# Side-chain replacements in a minibinder against a Chelatococcus surface protein

The binder covers a patch of strands and loops on an RT0821/Lpp0805 family surface protein from Chelatococcus, where nonpolar side chains lie among charged ones.

Target sequence: MEDDVTASVPVVAQQASPLSPELTAEDWRRAKSAMSVALDPIGNGASAPWSNPETALSGSFAPAGQPYVKGDDVCRDFFADLVLQTGTRKLQGKACRPSGGEWSVVEAGPAKKRT

Starting binder, 88 residues: SEEESKKEVEEALRLFEEFINELRKLKKKSKNKKNKIMIDFMIEVLEEKKEIIKKNPKSKRMKAIIEDIKEIVQEFIKEIKESEKQQQ

Predicted starting complex, target first:
Amino acid sequence: MEDDVTASVPVVAQQASPLSPELTAEDWRRAKSAMSVALDPIGNGASAPWSNPETALSGSFAPAGQPYVKGDDVCRDFFADLVLQTGTRKLQGKACRPSGGEWSVVEAGPAKKRT
Amino acid sequence: SEEESKKEVEEALRLFEEFINELRKLKKKSKNKKNKIMIDFMIEVLEEKKEIIKKNPKSKRMKAIIEDIKEIVQEFIKEIKESEKQQQ
Repeated sequence: MEDDVTASVPVVAQQASPLSPELTAEDWRRAKSAMSVALDPIGNGASAPWSNPETALSGSFAPAGQPYVKGDDVCRDFFADLVLQTGTRKLQGKACRPSGGEWSVVEAGPAKKRT
Repeated sequence: SEEESKKEVEEALRLFEEFINELRKLKKKSKNKKNKIMIDFMIEVLEEKKEIIKKNPKSKRMKAIIEDIKEIVQEFIKEIKESEKQQQ
């Protein structure tokens, strides 16, 4: 195991969809637009939906707290629901934006129940 | 009616400029890097909303949007000022 790769890492991080491989690039483009709306500090915590009639996929984003600073970026946690062909997925994650930049997902995974 | 919409846009843009100026003053006085970054973020958001208002001057939803912005920015300014006092 001394190859050039210590672990197999899919190149998905440079793909269109950090939330699910079922999303096409256009699905993610629509989803990212909704994420930006939901994470906007002016949005007052409301969820923002997205849908793509071509794929019949949809979902929503909601902020999971107030914006905060990490390094030089502003970040915000989020909840996401995805309605996929394989079923509904509930996710949570973090998105960050640098000055002059756009929101991008830096962490995402299944939403945890806090019991 | 169109002249009235134009006036509402001008007033909103003037209000946003006043917020941006106040935020810049807060940034200059701040000794807290995290507050400076958050202030810059709010300034960027306000600049984005100014562009939206310019592109959609006749929208009835524009009044509601402006009121939401006013409330959120005023609360943000209050929180920054309180944060700066406690870090005094």

All structures and binding effects here are computed, not measured. The binder meets the target mainly through helix 2, with some contact from helix 3. Each step makes replacements in the binder and compares the result with the parent sequence, the best design so far.

## Step 1: valine in place of Phe41

Problem: Estimate whether this replacement improves, impairs, or maintains binding.

Solution: Likely maintains, in the prediction, and the parent sequence stays. Phe41, on helix 2, touches target Pro41, Pro67, Val74, Arg97 and Trp103. The smaller valine reaches only Val74 and Arg97, and the contacts do not explain why this costs so little.

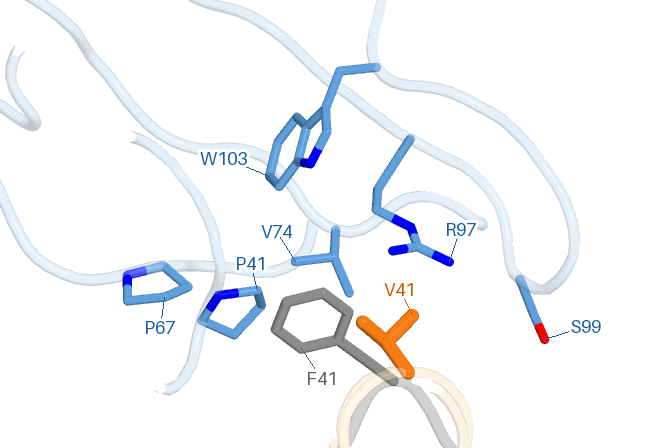
Valine in place of Phe41 near target Val74 and Arg97, with the old side chain gray, the new orange and target residues blue. The close-ups each come from a single predicted structure, whose polar contacts are dashed; only those that persist from model to model count as bonds in the text.

## Step 2: glutamate in place of Ile37

Problem: Tell me whether this replacement affects how the binder binds the target.

Solution: It seems to: predicted binding weakens sharply, with no reliable bound structure. Ile37, on helix 2, rests against target Val69 and Asp72. Glutamate probably sacrifices nonpolar contact while bringing a like charge toward Asp72.

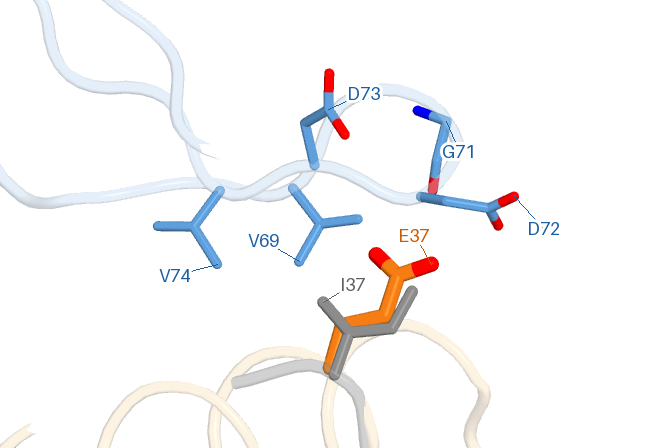
Glutamate in place of Ile37, overlaid on the parent's pose near target Val69 and Asp72.

## Step 3: phenylalanine in place of Lys33, leucine in place of Ile69

Problem: Tell me what this pair does to affinity.

Solution: Lowers it greatly, as modelled, leaving the binder's placement uncertain. Lys33 (helix 2) forms a salt bridge with target Asp72, which phenylalanine cannot do. Ile69 (helix 3) touches target Ile42. Either replacement could contribute.

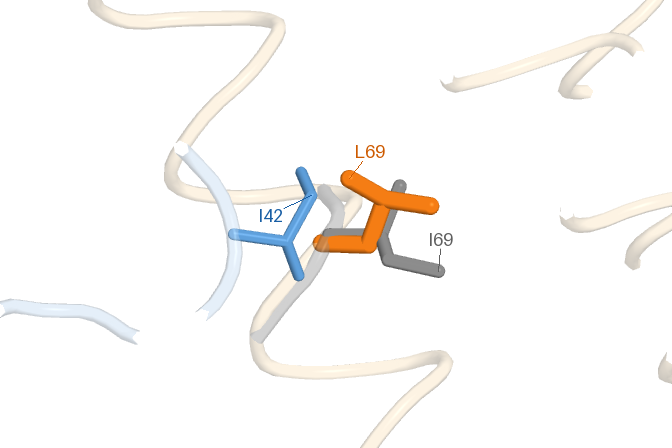
Leucine in place of Ile69, overlaid on the parent's pose near target Ile42.

## Step 4: leucine in place of Ile37, alanine in place of Met38

Problem: Is this variant a weaker or stronger partner for the target?

Solution: Much weaker, the prediction suggests, and no dependable complex emerges. Met38, on helix 2, lies against target Pro67, Tyr68 and Val74. Alanine is probably too short to cover them, but leucine may also fit poorly beside target Val69.

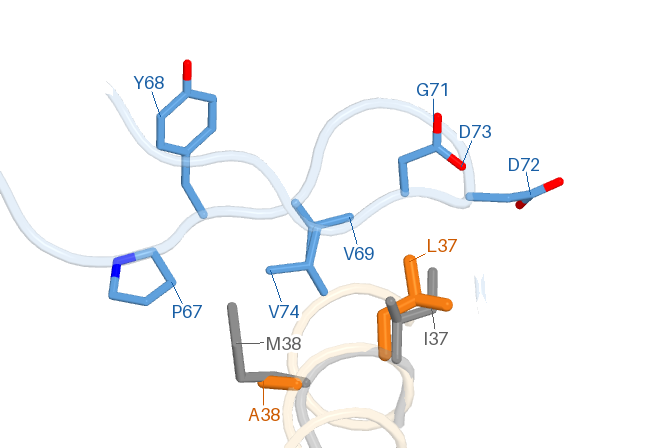
Leucine and alanine in place of Ile37 and Met38, overlaid on the parent's pose near target Pro67, Tyr68 and Val69.

## Step 5: isoleucine in place of Val45, lysine in place of Met62

Problem: Tell me whether this pair leaves binding better or worse.

Solution: Better, as computed, and this becomes the parent sequence. Like valine, Ile45 (helix 2) touches target Pro41 and Ile42, perhaps more snugly with its extra carbon. Position 62 (helix 3) has no lasting target contact either way. Neither replacement can be credited alone.

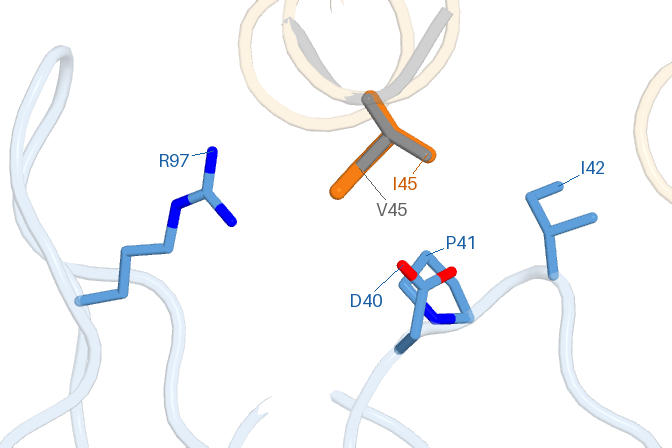
Isoleucine in place of Val45, near target Pro41 and Ile42.

## Step 6: leucine in place of Glu44

Problem: Estimate whether this replacement improves, impairs, or maintains binding.

Solution: Likely impairs, severely, with no trustworthy predicted complex. Glu44, on helix 2, pairs with target Arg97 and hydrogen-bonds to Ser99 and the Gly100 backbone. Leucine offers none of these polar links, which probably explains the loss.

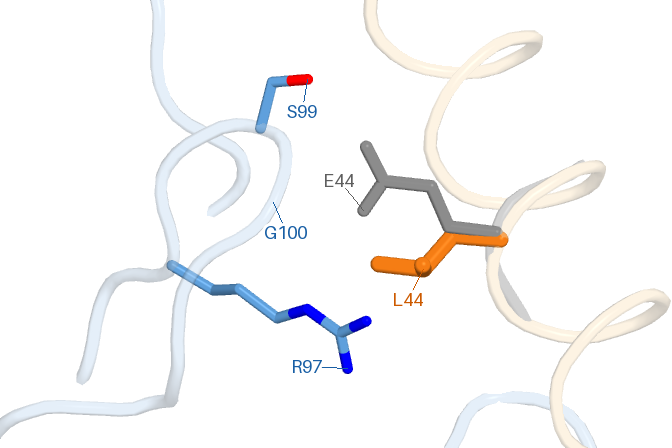
Leucine in place of Glu44, overlaid on the parent's pose near target Arg97, Ser99 and Gly100.

## Step 7: isoleucine in place of Ala12

Problem: Tell me whether this replacement affects binding.

Solution: It doesn't appear to in the model, so it is not kept. Position 12, on helix 1, makes no consistent target contact with either side chain.

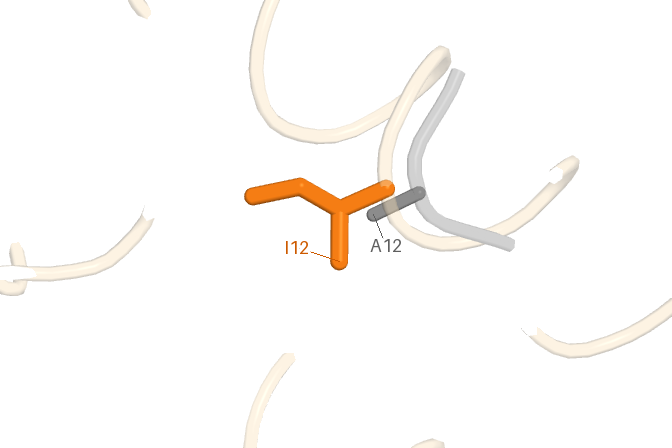
Isoleucine in place of Ala12, with no target residue close enough to draw.

## Step 8: valine in place of Met38

Problem: Tell me what this replacement does to affinity.

Solution: Lowers it greatly, by prediction. Methionine here spans target Pro67, Tyr68, Val69 and Val74, whereas valine only grazes Val69, suggesting that reach matters. New contacts from binder Met42 to target Ile42 and binder Ile45 to target Asp40 do not compensate.

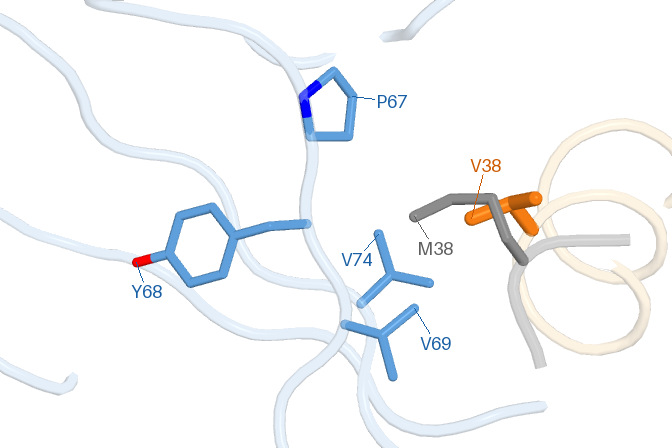
Valine in place of Met38, near target Pro67, Tyr68, Val69 and Val74.

## Step 9: threonine in place of Ile72

Problem: Is this variant a weaker or stronger partner?

Solution: Stronger, it appears from the model, and Thr72 joins the parent sequence. Both side chains touch target Ile42 from helix 3, so the contacts do not explain the gain. A smaller, more polar residue may suit this spot.

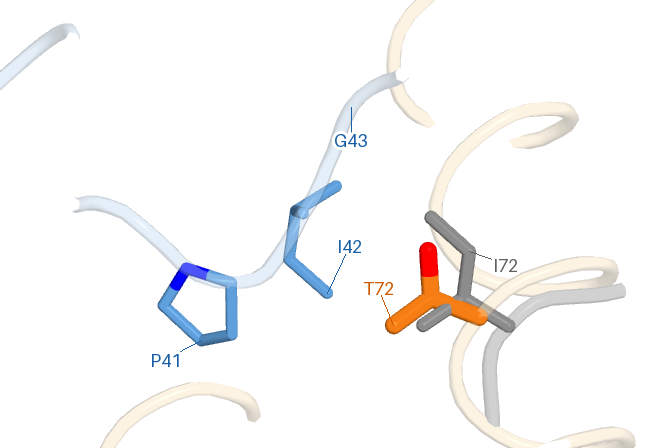
Threonine in place of Ile72, near target Pro41 and Ile42.

## Step 10: threonine in place of Ala12, glutamate in place of Lys25

Problem: Tell me whether this pair leaves binding better or worse.

Solution: Neither; predicted binding looks about equal, and the parent sequence stays. Both positions lie on helix 1, without persistent target contact before or after.

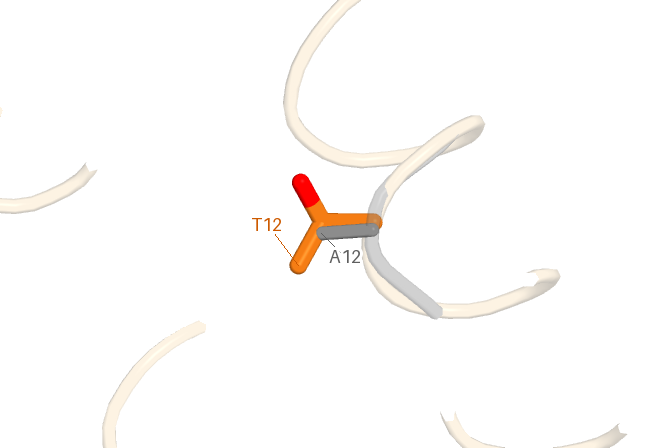
Threonine in place of Ala12, with no target residue near enough to show.

## Step 11: tyrosine in place of Met38

Problem: Estimate whether this replacement improves, impairs, or maintains binding.

Solution: Likely impairs, according to the model. Tyrosine touches target Pro67 and Val69 and hydrogen-bonds to the Pro67 backbone, but loses Tyr68 and Val74. Binder Phe41 also loses target Pro67. A rigid ring seems to follow this surface less well than flexible methionine.

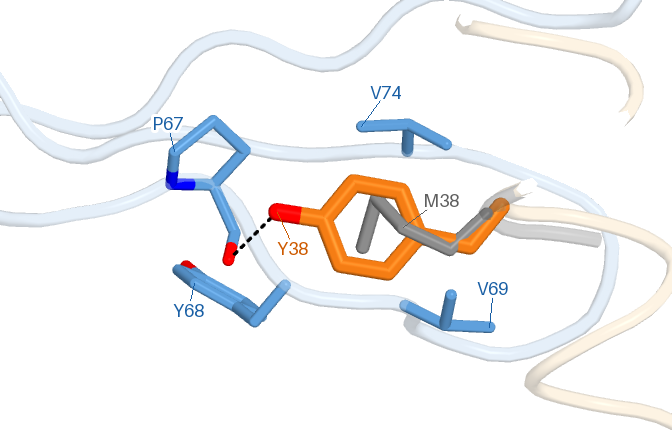
Tyrosine in place of Met38, near target Pro67, Tyr68, Val69 and Val74.

## Step 12: arginine in place of Phe41 and Glu48, lysine in place of Thr72

Problem: Tell me whether these replacements affect binding.

Solution: They seem to: predicted binding weakens drastically, with no credible docked arrangement. Phe41 and Glu48 (helix 2) both contact target Arg97, the latter through a salt bridge, so arginines could repel it. Lysine also brings charge toward target Ile42. Their effects cannot be separated.

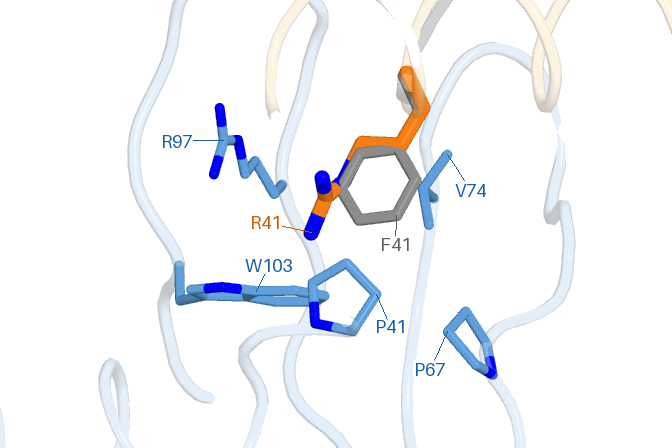
Arginine in place of Phe41, overlaid on the parent's pose near target Val74, Arg97 and Trp103.

## Step 13: valine in place of Phe41

Problem: Tell me what this replacement does to affinity in the current parent sequence.

Solution: Lowers it greatly, as computed. Valine again loses target Pro41, Pro67 and Trp103, while binder Met42 and Leu46 gain contact with target Ile42. Step 1 shows the same losses without a penalty, so the ring's value may depend on Ile45, Lys62 or Thr72, now present in the binder.

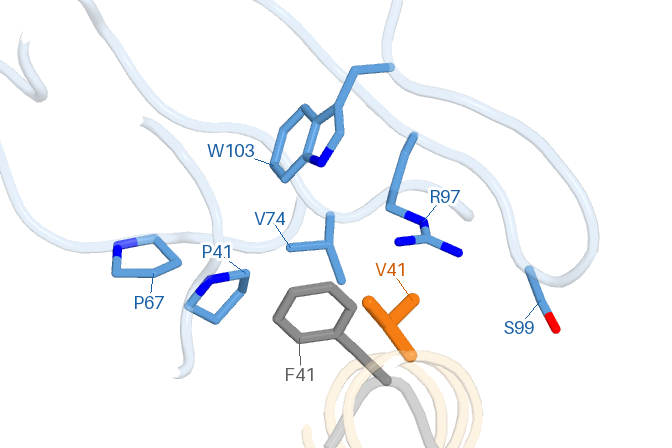
Valine in place of Phe41, near target Pro41, Pro67, Val74, Arg97 and Trp103.

## Step 14: tyrosine in place of Lys33, glutamine in place of Glu48, leucine in place of Ile69

Problem: Is this variant a weaker or stronger partner?

Solution: Weaker, it appears in the prediction. Tyr33 trades the salt bridge to target Asp72 for a hydrogen bond, Gln48 only brushes target Arg97, and Leu69 still touches target Ile42. Losing two charge pairs is a plausible cause, though no replacement is isolated.

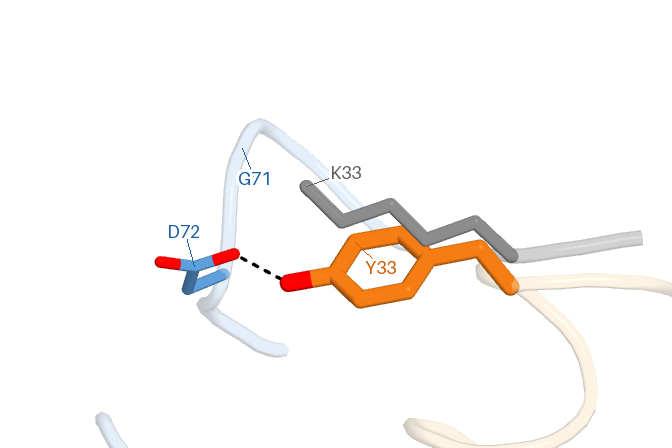
Tyrosine in place of Lys33, near target Gly71 and Asp72.

## Step 15: arginine in place of Glu44, valine in place of Ile45, asparagine in place of Asp68

Problem: Tell me whether these replacements leave binding better or worse.

Solution: Far worse, as modelled. Arg44 touches target Arg97 and Gly100, but loses glutamate's polar links and puts like charges together, the likeliest cause of the three. Val45 keeps target Pro41 and Ile42, and position 68 (helix 3) still only skims Ile42.

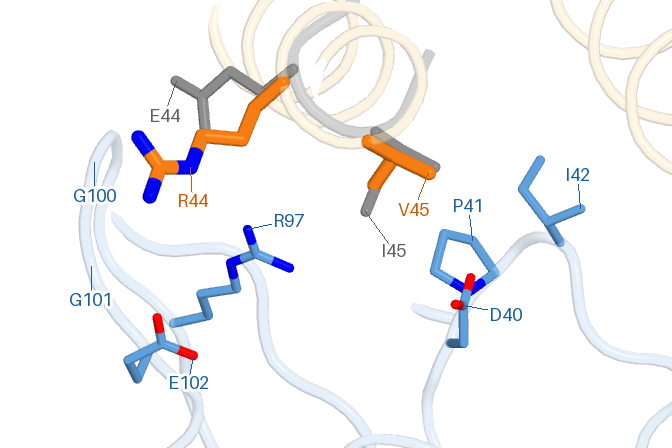
Arginine and valine in place of Glu44 and Ile45, near target Pro41, Ile42, Arg97 and Gly100.

## Step 16: leucine in place of Lys49

Problem: Estimate whether this replacement improves, impairs, or maintains binding.

Solution: Likely impairs, by a wide predicted margin. Leucine, on helix 2, keeps lysine's contact with target Ile42 but loses its salt bridge to Asp40, and binder Ile45 loses target Ile42. Asp40 apparently needs a polar partner.

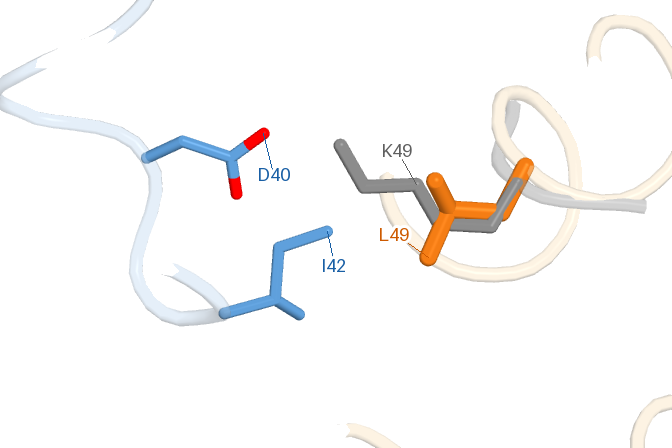
Leucine in place of Lys49, near target Asp40 and Ile42.

## Step 17: glutamate in place of Lys25, aspartate in place of Glu44, histidine in place of Lys49

Problem: Tell me whether these replacements affect binding.

Solution: They seem to: predicted binding improves, and all three are kept. Asp44 retains only the hydrogen bond to the target's Gly100 backbone. His49 hydrogen-bonds to target Asp40 and touches Ile42, while Glu25 has no stable contact. With two salt bridges gone, the contacts do not explain the gain, and no single replacement earns the credit.

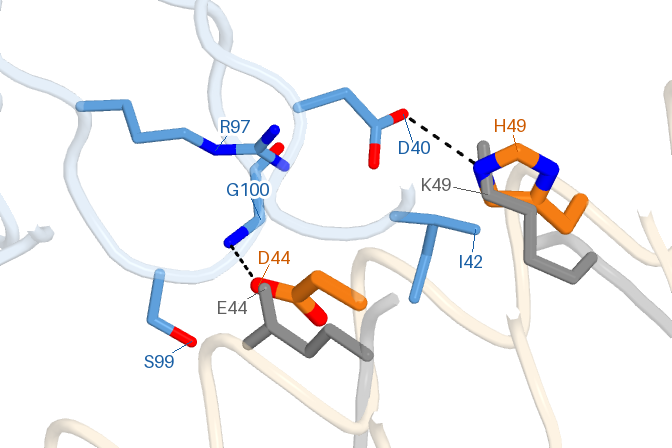
Aspartate and histidine in place of Glu44 and Lys49, near target Asp40, Ile42, Arg97 and Gly100.

## What the target wants from a binder

The best design comes from step 17 and carries Glu25, Asp44, Ile45, His49, Lys62 and Thr72. It is predicted to bind far better than the start, with a confidently modelled interface.

Final binder: SEEESKKEVEEALRLFEEFINELRELKKKSKNKKNKIMIDFMIDILEEHKEIIKKNPKSKRKKAIIEDIKETVQEFIKEIKESEKQQQ

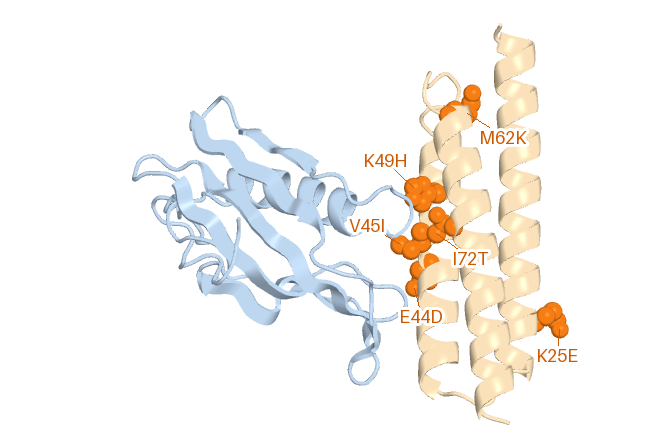
The final complex, with the target pale blue, the binder pale orange and side chains differing from the start as orange spheres.

The predictions favor a nonpolar center on helix 2: Ile37 against target Val69, flexible Met38 across target Pro67, Tyr68 and Val74, and aromatic Phe41 reaching target Pro41 and Trp103. Binder Ile45 and Ile69 cover target Ile42, where threonine is preferred to isoleucine at binder position 72.

Around this center, they favor polar partners: Lys33 for target Asp72, Glu48 for target Arg97, an acidic residue at 44 for the target's Gly100 backbone, and histidine or lysine at 49 for target Asp40. Support for Lys33 and Glu48 comes only from combined replacements.

They disfavor glutamate at 37, valine or tyrosine at 38, leucine at 44 or 49, shrinking Phe41 in the improved binder and, probably, positive charge facing target Arg97.